Researcher: The target is the ribosomal silencing factor RsfS from Actinomycetota: MPATKKAIEVANIAAAAAAEKLAENIIALDVTEPMPLTDVFLLASGRNERQVAAIADEIELKLHEAGIKYLRREGKETGRWILLDFGDVICHVMHEEDRMYYSLERLWKDCPVVKLDAVPTA

The starting nanobody is: DVQLVESGGGLVQAGGSLRLSCAASGFTFDYGITYWGRQAPGKGREWVSGILSPGDLEAYASSVKGRFTISRDNAKNTLYLQMNNLKPEDTALYYCARYGRSRDSGEAYDYWGQGTQVTVSS

The two are predicted to dock like this:
């Protein structure tokens, strides 16, 4: 089954928050096929660990303001890959080097890309 | 040096179960992407199941979803695949793999074990 309208709305809020903190390569993947419990992965990159944390903090803040609380936040030990679990949506905020190294888009290249309102077109 | 050593394969009747193990050295399963793949005789490699960290997110191919369970034991640096309700079409050489990239070219470069044979008789 494809990602729900609710999951896509959550992803759009998260993408806008990431864009406000100048995240790079903001992409959402419909991962309902491979993932048992998740509809959407939102991916965003920062240039350093401080920006990665700032992006994750902004996502958390903006979703909280919309009434959506995370279930868990992980990855603080390195600060290079922060995971925010909102249930149907998981946000992966990654240092750009780790984003390149662990390209989730490559692993799930058959997953549909979710159109995001906040992602600029070239 | 990255090494991956699979074990636990064998001959089993349809409907049976096996548990595969993958012992790792040169990296840990608690960060990054590790997965099981398989290759049936005369066919290409098929992605089966993966685990992503941070988050310990489990993903499955549709052909095994609900029958196979991936897990890991960080203390033993070991990845597992519990395979239940096995079918003859599950017959394959099963590989443990670590997602990576070439440092020289930046292109995708996965690390693979030798594999362990699973044969499911009808």
């Amino acid at each position: 089954m494809p990602a729900t309208k609710k999951a896509i709305e959550v992803a759009n809020i998260a993408a806008a928050a990431a864009a406000e903190k100048l995240a790079e390569n903001i992409i959402a993947l419909d991962v309902t096929e491979p993932m048992p419990l998740t509809d959407v992965f939102l991916l965003a990159s920062g240039r350093n660990e401080r920006q990665v944390a700032a992006i994750a903090d902004e996502i958390e803040l903006k979703l909280h303001e919309a009434g959506i609380k995370y279930l868990r936040r992980e990855g603080k030990e390195t600060g290079r890959w922060i995971l925010l679990d909102f249930g149907d949506v998981i946000c992966h905020v990654m240092h750009e080097e780790d984003r390149m190294y662990y390209s989730l888009e490559r692993l799930w290249k058959d997953c549909p890309v979710v159109k995001l309102d906040a992602v600029p077109t070239a | 040096d990255v090494q991956l050593v699979e074990s636990g394969g064998g001959l089993v009747q349809a409907g049976g179960s096996l548990r595969l193990s993958c012992a790792a050295s040169g990296f840990t399963f608690d960060y990054g992407i590790t997965y099981w793949g398989r290759q049936a005789p005369g066919k290409g490699r098929e992605w089966v199941s993966g685990i992503l960290s941070p988050g310990d997110l489990e993903a499955y191919a549709s052909s095994v979803k609900g029958r196979f369970t991936i897990s890991r034991d960080n203390a033993k640096n070991t990845l597992y695949l519990q395979m239940n309700n096995l079918k003859p079409e599950d017959t394959a050489l099963y590989y443990c793999a670590r997602y990576g990239r070439s440092r020289d070219s930046g292109e995708a470069y996965d690390y693979w074990g030798q594999g362990t044979q699973v044969t499911v008789s009808s």

Modeller: All structures and binding effects here are computed predictions, with no experimental measurements behind them.

Researcher: Numbering sequentially along each chain, what does G32K+D110G do to the nanobody?

Modeller: The modelled interface deteriorates, so the starting design remains the baseline. Binder K32 rests against target W81 and Y102, which glycine only grazed, but its neighbour Y31 loses both, along with a hydrogen bond to target D98. D110G trades a salt bridge with target R106 for a backbone hydrogen bond to Y101.

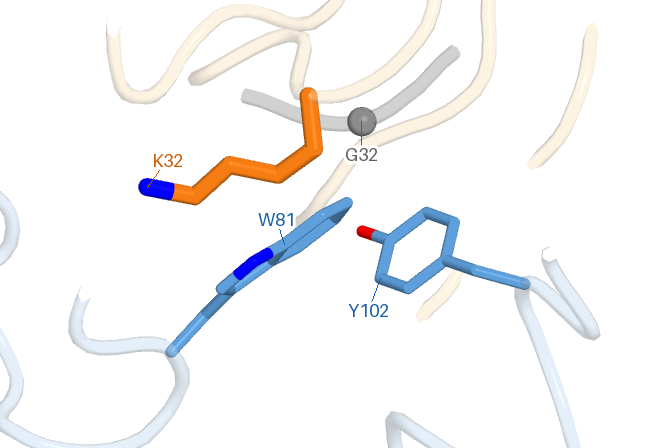
G32K beside target W81 and Y102, with the old side chain gray, the new one orange and target residues blue. Throughout, dashed lines are the polar contacts of just the one model drawn; the description keeps to bonds found in a majority of the models.

Researcher: What about L57P+R98K?

Modeller: The predicted effect is strongly negative. Binder L57 in CDR2 covers hydrophobic target residues F41, L83 and I90, whereas proline reaches only L83. In CDR3, lysine loses arginine's hydrogen bond to target Y102, suggesting that charge alone cannot replace arginine's reach and geometry.

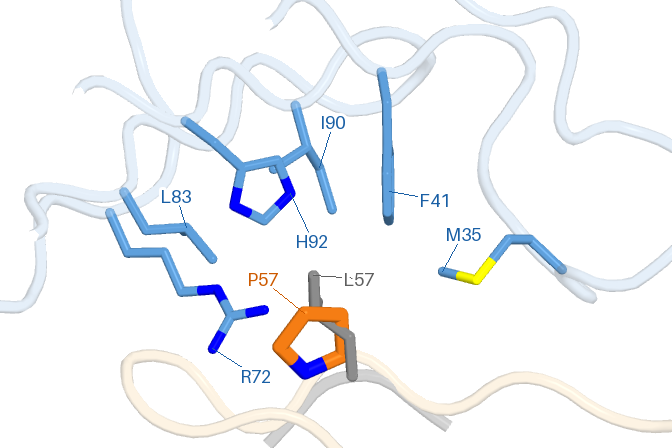
L57P with target F41, L83 and I90.

Researcher: How does G32Q+A108G fare?

Modeller: The modelled interface deteriorates sharply. This variant cannot be placed reliably on the target, so its contacts are unknown. Glutamine may crowd target W81 and Y102, while A108G removes a methyl group where the binder touched target R106.

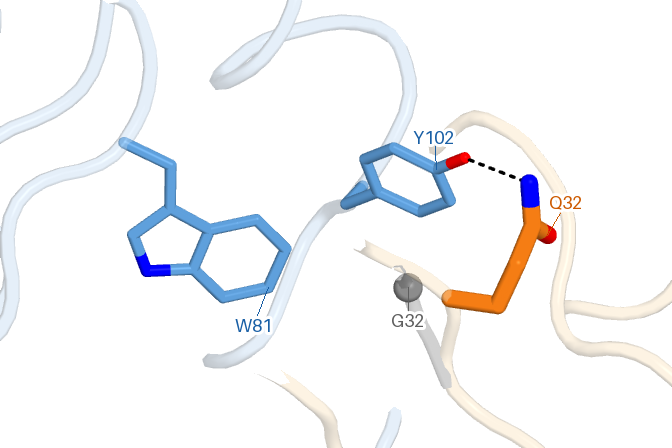
G32Q near target W81 and Y102.

Researcher: And two tryptophans, G55W+R101W?

Modeller: They have a large negative predicted effect, and the binding geometry becomes uncertain. Binder G55 hydrogen-bonds through its backbone to target R72 and E74, while binder R101 lies along target M100 and Y101. Bulky rings may be hard to accommodate at either site.

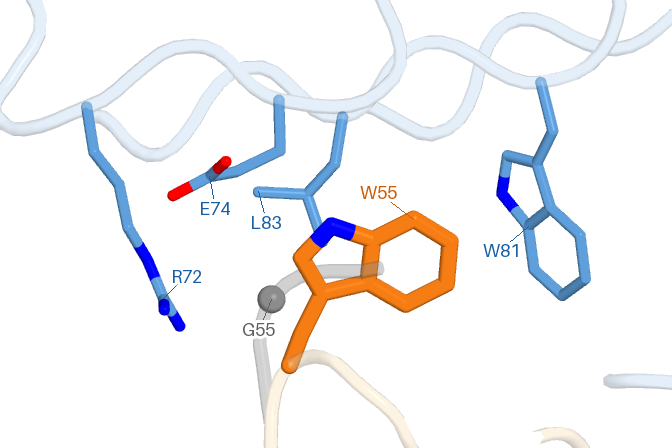
G55W with target R72, E74, W81 and L83.

Researcher: What follows from I33L+R101L?

Modeller: The modelled interface deteriorates. Binder I33 touches target Y102, L104 and L107, but leucine, branching differently, keeps only L107. Binder L101 still meets target M100 and Y101, yet its nonpolar side chain cannot donate arginine's hydrogen bond to the M100 backbone.

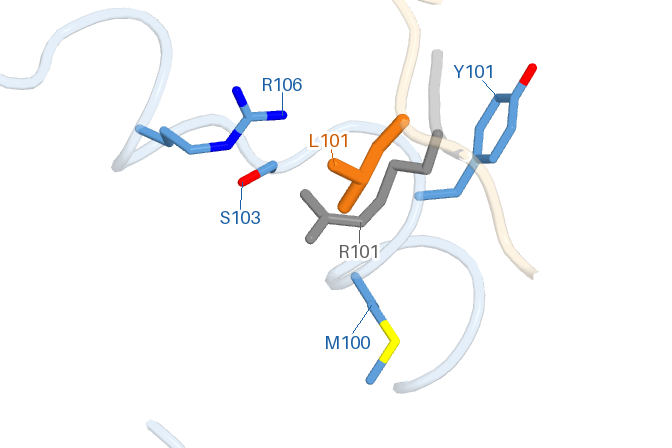
R101L beside target M100 and Y101.

Researcher: What does L52M+P54H do in CDR2?

Modeller: Its predicted effect is strongly negative, with no dependable structure to inspect. In the baseline, binder L52 nestles against target F41, L104 and W108, and binder P54 against target E74, G75 and W81. Losing proline's rigidity could disturb the loop that presents both.

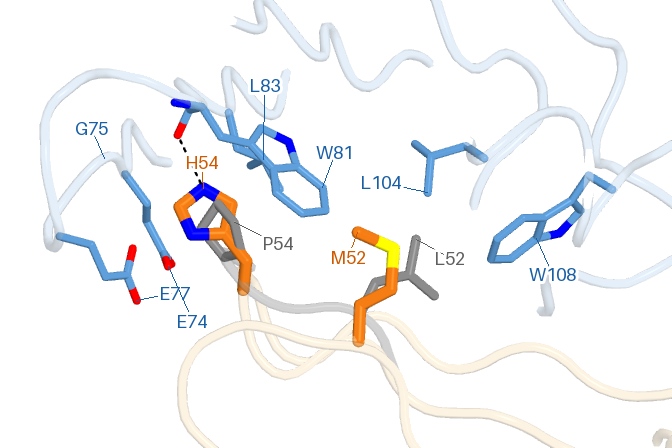
L52M+P54H with target E74, W81, L104 and W108.

Researcher: And G32L+Y109F?

Modeller: The modelled interface deteriorates greatly, and the variant's placement is unresolved. Binder G32 only skims target W81 and Y102, as binder Y109 does target R106, so the old contacts explain little. Glycine's small size or backbone freedom may matter to CDR1.

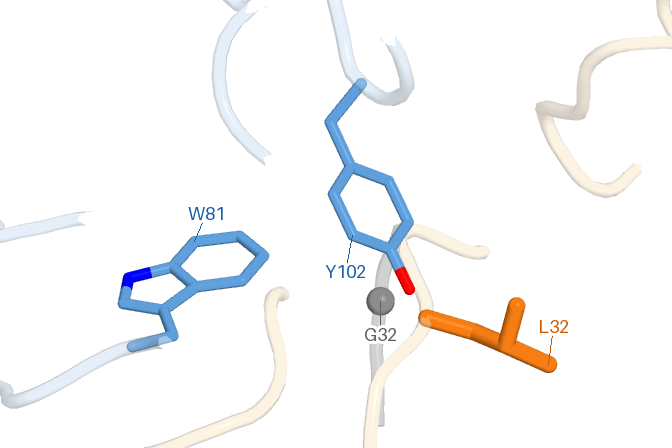
G32L next to target W81 and Y102.

Researcher: What happens when tyrosines become charged residues, in Y31K+Y99D?

Modeller: The predicted effect is negative, despite new salt bridges from binder K31 to target D98 and binder D99 to target R106. K31 loses target W81 and sits near the like charge of R80. D99 gives up target Y102 and S103. The charge pairs apparently fail to repay the lost aromatic packing.

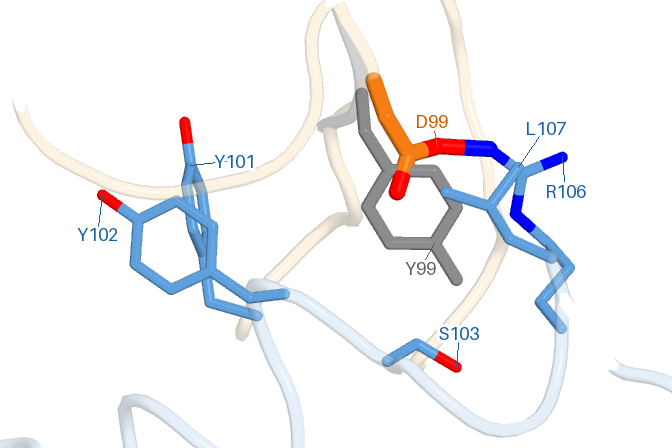
Y99D with target Y102, S103, R106 and L107.

Researcher: How about L52W+G55E?

Modeller: The modelled interface deteriorates severely, leaving no trustworthy arrangement. Tryptophan may overfill the space binder L52 occupies beside target F41 and W108. Glutamate could be repelled by target E74, a hydrogen-bond partner of binder G55.

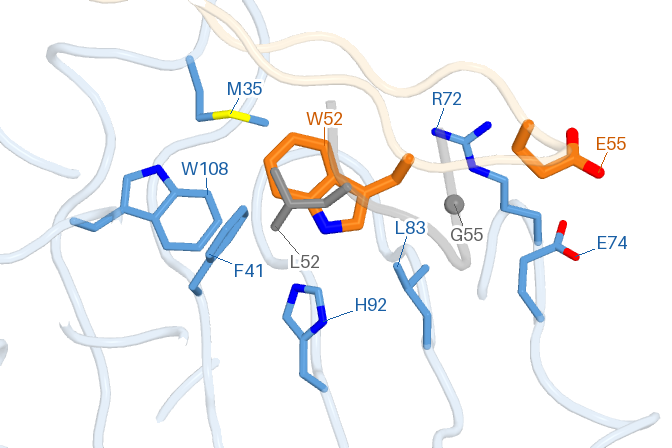
L52W+G55E among target F41, R72, E74 and W108.

Researcher: And L52M+A59I?

Modeller: The predicted effect is negative. Both residues keep their contacts, with binder M52 adding target W81 and H92, and binder I59 adding target M35. However, binder I33 and R98 both lose target Y102, which may outweigh the extra packing and new hydrogen bonds elsewhere.

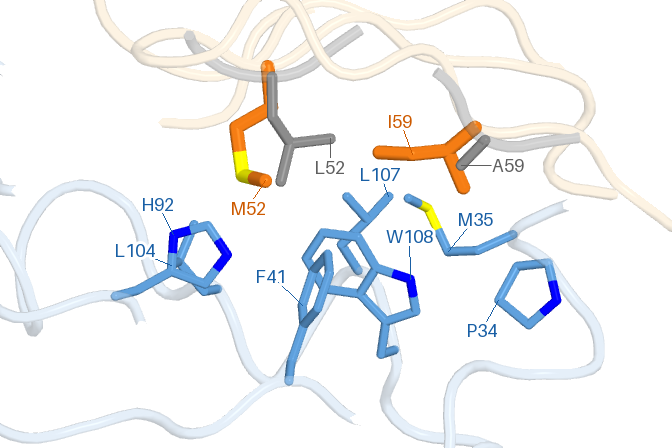
L52M+A59I with target P34, M35, F41, H92 and W108.

Researcher: What comes of G55F+G100T?

Modeller: The modelled interface deteriorates sharply. Binder F55 leans on target E74, W81 and L83, keeping the backbone hydrogen bond to R72 but losing the one to E74. Binder T100 merely brushes target Y101. Meanwhile, binder Y31 loses target W81 and D98, and binder I33 loses target Y102, suggesting that CDR1 is displaced.

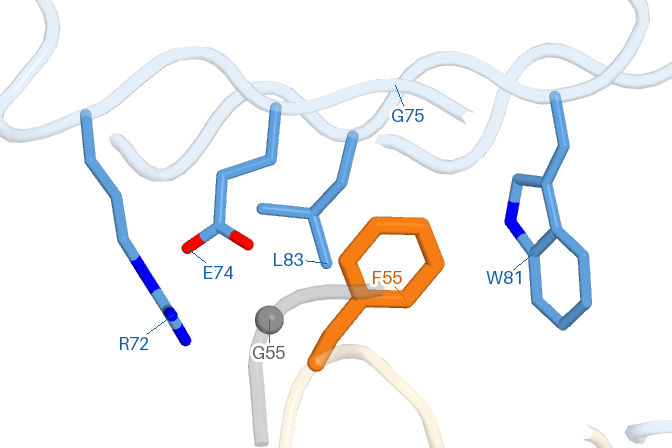
G55F beside target R72, E74, W81 and L83.

Researcher: What about G100A+D110K in CDR3?

Modeller: That pair has a negative predicted effect. Binder A100 gains packing against target Y101, but reversing the charge at binder position 110 removes the salt bridge to target R106. Binder Y99 also loses target S103 and its packing against R106.

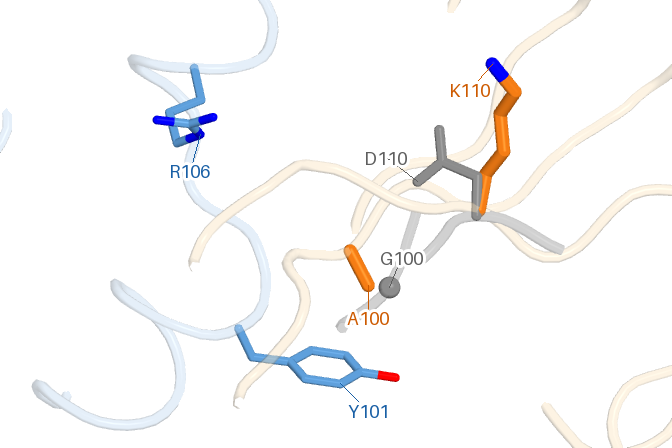
G100A+D110K with target Y101 and R106.

Researcher: And P54L+R98Y?

Modeller: The predicted effect is strongly negative, and the new contacts cannot be read reliably. The binder gives up the proline fitted against target E74, G75 and W81 and the arginine bonded to target Y102. Either loss could be responsible.

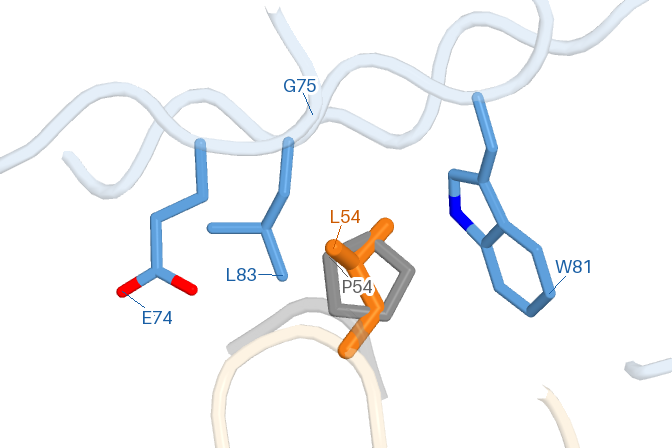
P54L near target E74, G75, W81 and L83.

Researcher: How does Y31R+P54Y compare?

Modeller: The modelled interface deteriorates greatly, with no convincing bound position. Both original binder residues touch target W81, so the pair may disrupt packing around that ring. Arginine might also be repelled by target R80.

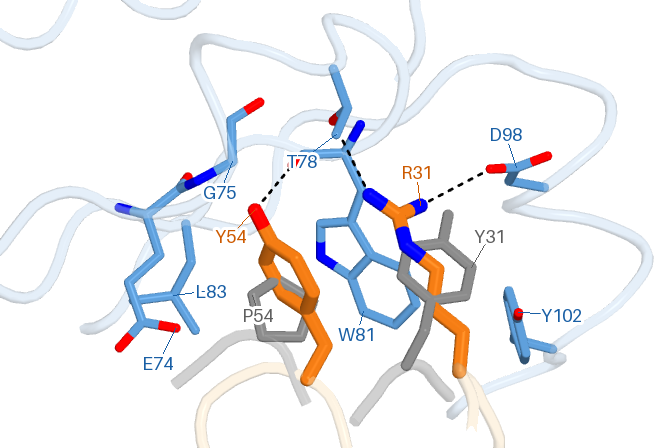
Y31R+P54Y with target E74, W81, D98 and Y102.

Researcher: What does Y31L+E58I give?

Modeller: A large negative predicted effect, and an uncertain complex. Leucine lacks the ring that binder Y31 sets against target W81 and Y102, and has no hydroxyl for target D98. Binder E58 only grazes target P34, M35 and P36, so its share is unclear.

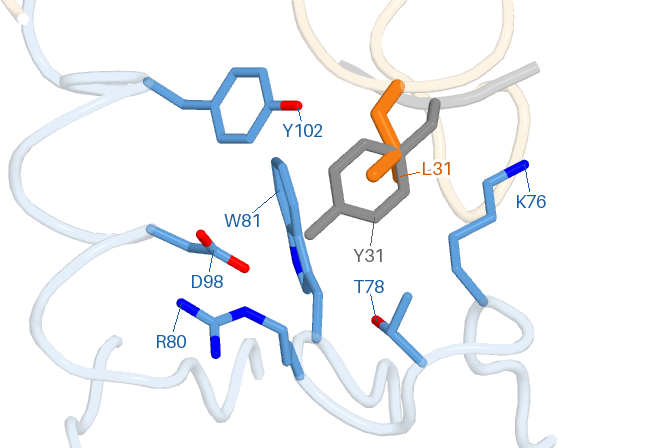
Y31L beside target W81, D98 and Y102.

Researcher: And Y99F+R101I?

Modeller: The modelled interface improves, and this variant replaces the starting design as the baseline. Binder F99 keeps only its packing against target R106 and L107, and binder A108 and D110 lose R106. However, binder I101 exchanges target M100 for a backbone-to-backbone hydrogen bond with Y101 and packing against R106, which also bonds to the backbone of binder G106. This reseating of CDR3 plausibly outweighs the losses.

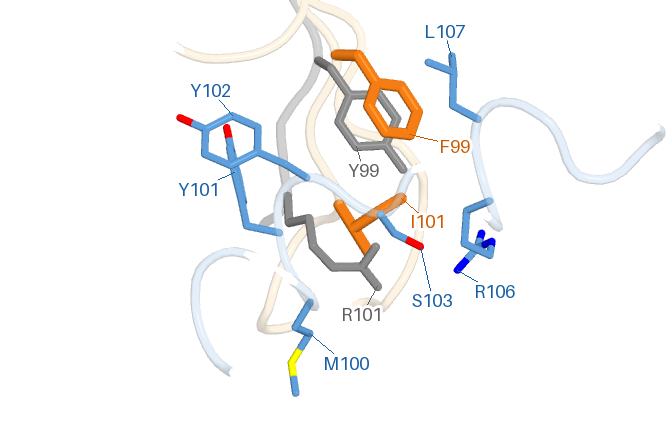
Y99F+R101I with target M100, Y101, R106 and L107.

Researcher: On that baseline, what does G55V+D56N do?

Modeller: Its predicted effect is strongly negative, so neither mutation is kept. No reliable placement emerges. Binder D56 has no stable target contact but could support the loop, while branched valine may distort the binder backbone that bonds to target R72 and E74.

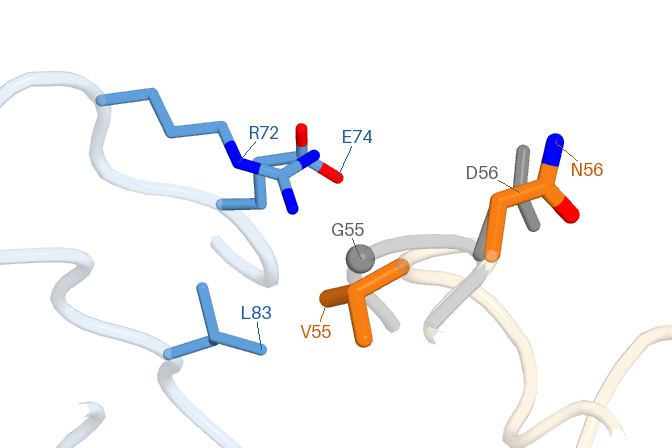
G55V+D56N laid onto the baseline's pose, with target R72, E74 and L83.

Researcher: What about F99Y+I101T?

Modeller: The modelled interface improves greatly, and both mutations are kept. Binder Y99 regains target Y102 and S103, and hydrogen-bonds to R106 and the S103 and L107 backbones. Binder T101, branched like isoleucine but carrying a hydroxyl, keeps its predecessor's contacts and adds hydrogen bonds to target R106 and the Y101 backbone. Target R106 recovers its salt bridge with binder D110 and bonds to the backbone of binder G100 instead of G106. Binder I33 does lose target L104.

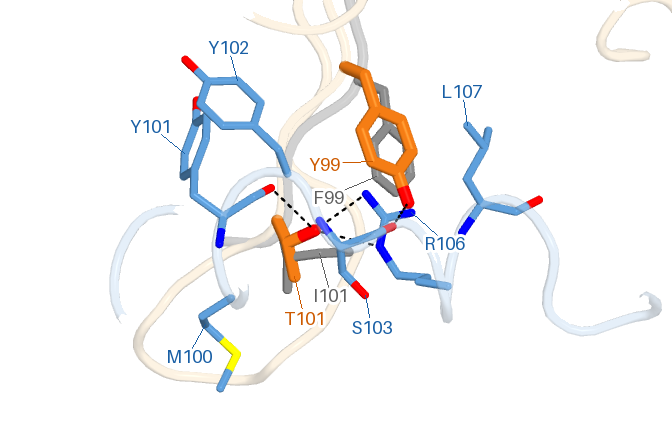
F99Y+I101T with target Y101, Y102, S103, R106 and L107.

Researcher: Which design is best overall?

Modeller: That last variant: DVQLVESGGGLVQAGGSLRLSCAASGFTFDYGITYWGRQAPGKGREWVSGILSPGDLEAYASSVKGRFTISRDNAKNTLYLQMNNLKPEDTALYYCARYGTSRDSGEAYDYWGQGTQVTVSS

Since binder position 99 returns to tyrosine, R101T is the only difference from the start and accounts for the large predicted improvement over it.

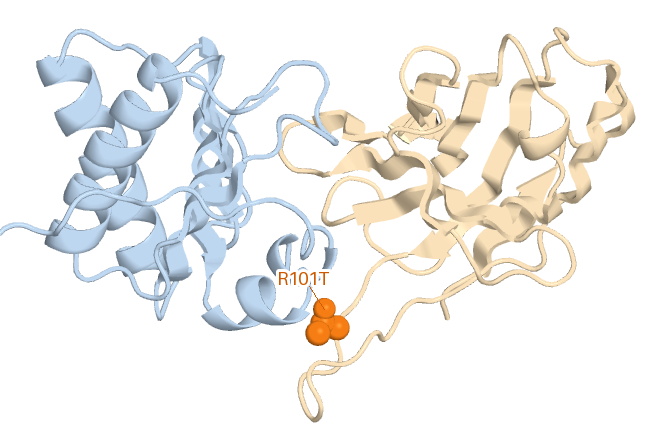
The whole final complex, with the target pale blue, the binder pale orange and the R101T side chain as orange spheres.

Researcher: So what does this target want from a binder?

Modeller: The predictions favor a CDR3 that combines packing with hydrogen bonds along target Y101 to L107. That means a small, hydroxyl-bearing threonine at binder position 101, tyrosine at 99, arginine at 98 for target Y102, and an acidic binder residue at 110 for target R106.

They also favor moderately sized hydrophobic side chains at binder I33, L52, L57 and A59, covering target F41, L83, L104, L107 and W108, with binder Y31 supplying a ring and a hydroxyl. Framework residues W47, Y60 and K65 contact the target too, though no variant tests them.

The predictions discourage enlarging binder G32 or G55, replacing P54, or exchanging the contacting tyrosines for charged residues. Those mutations all come paired with others, so individual blame is uncertain. Extra contacts at one position are best judged alongside what the rest of the binder loses.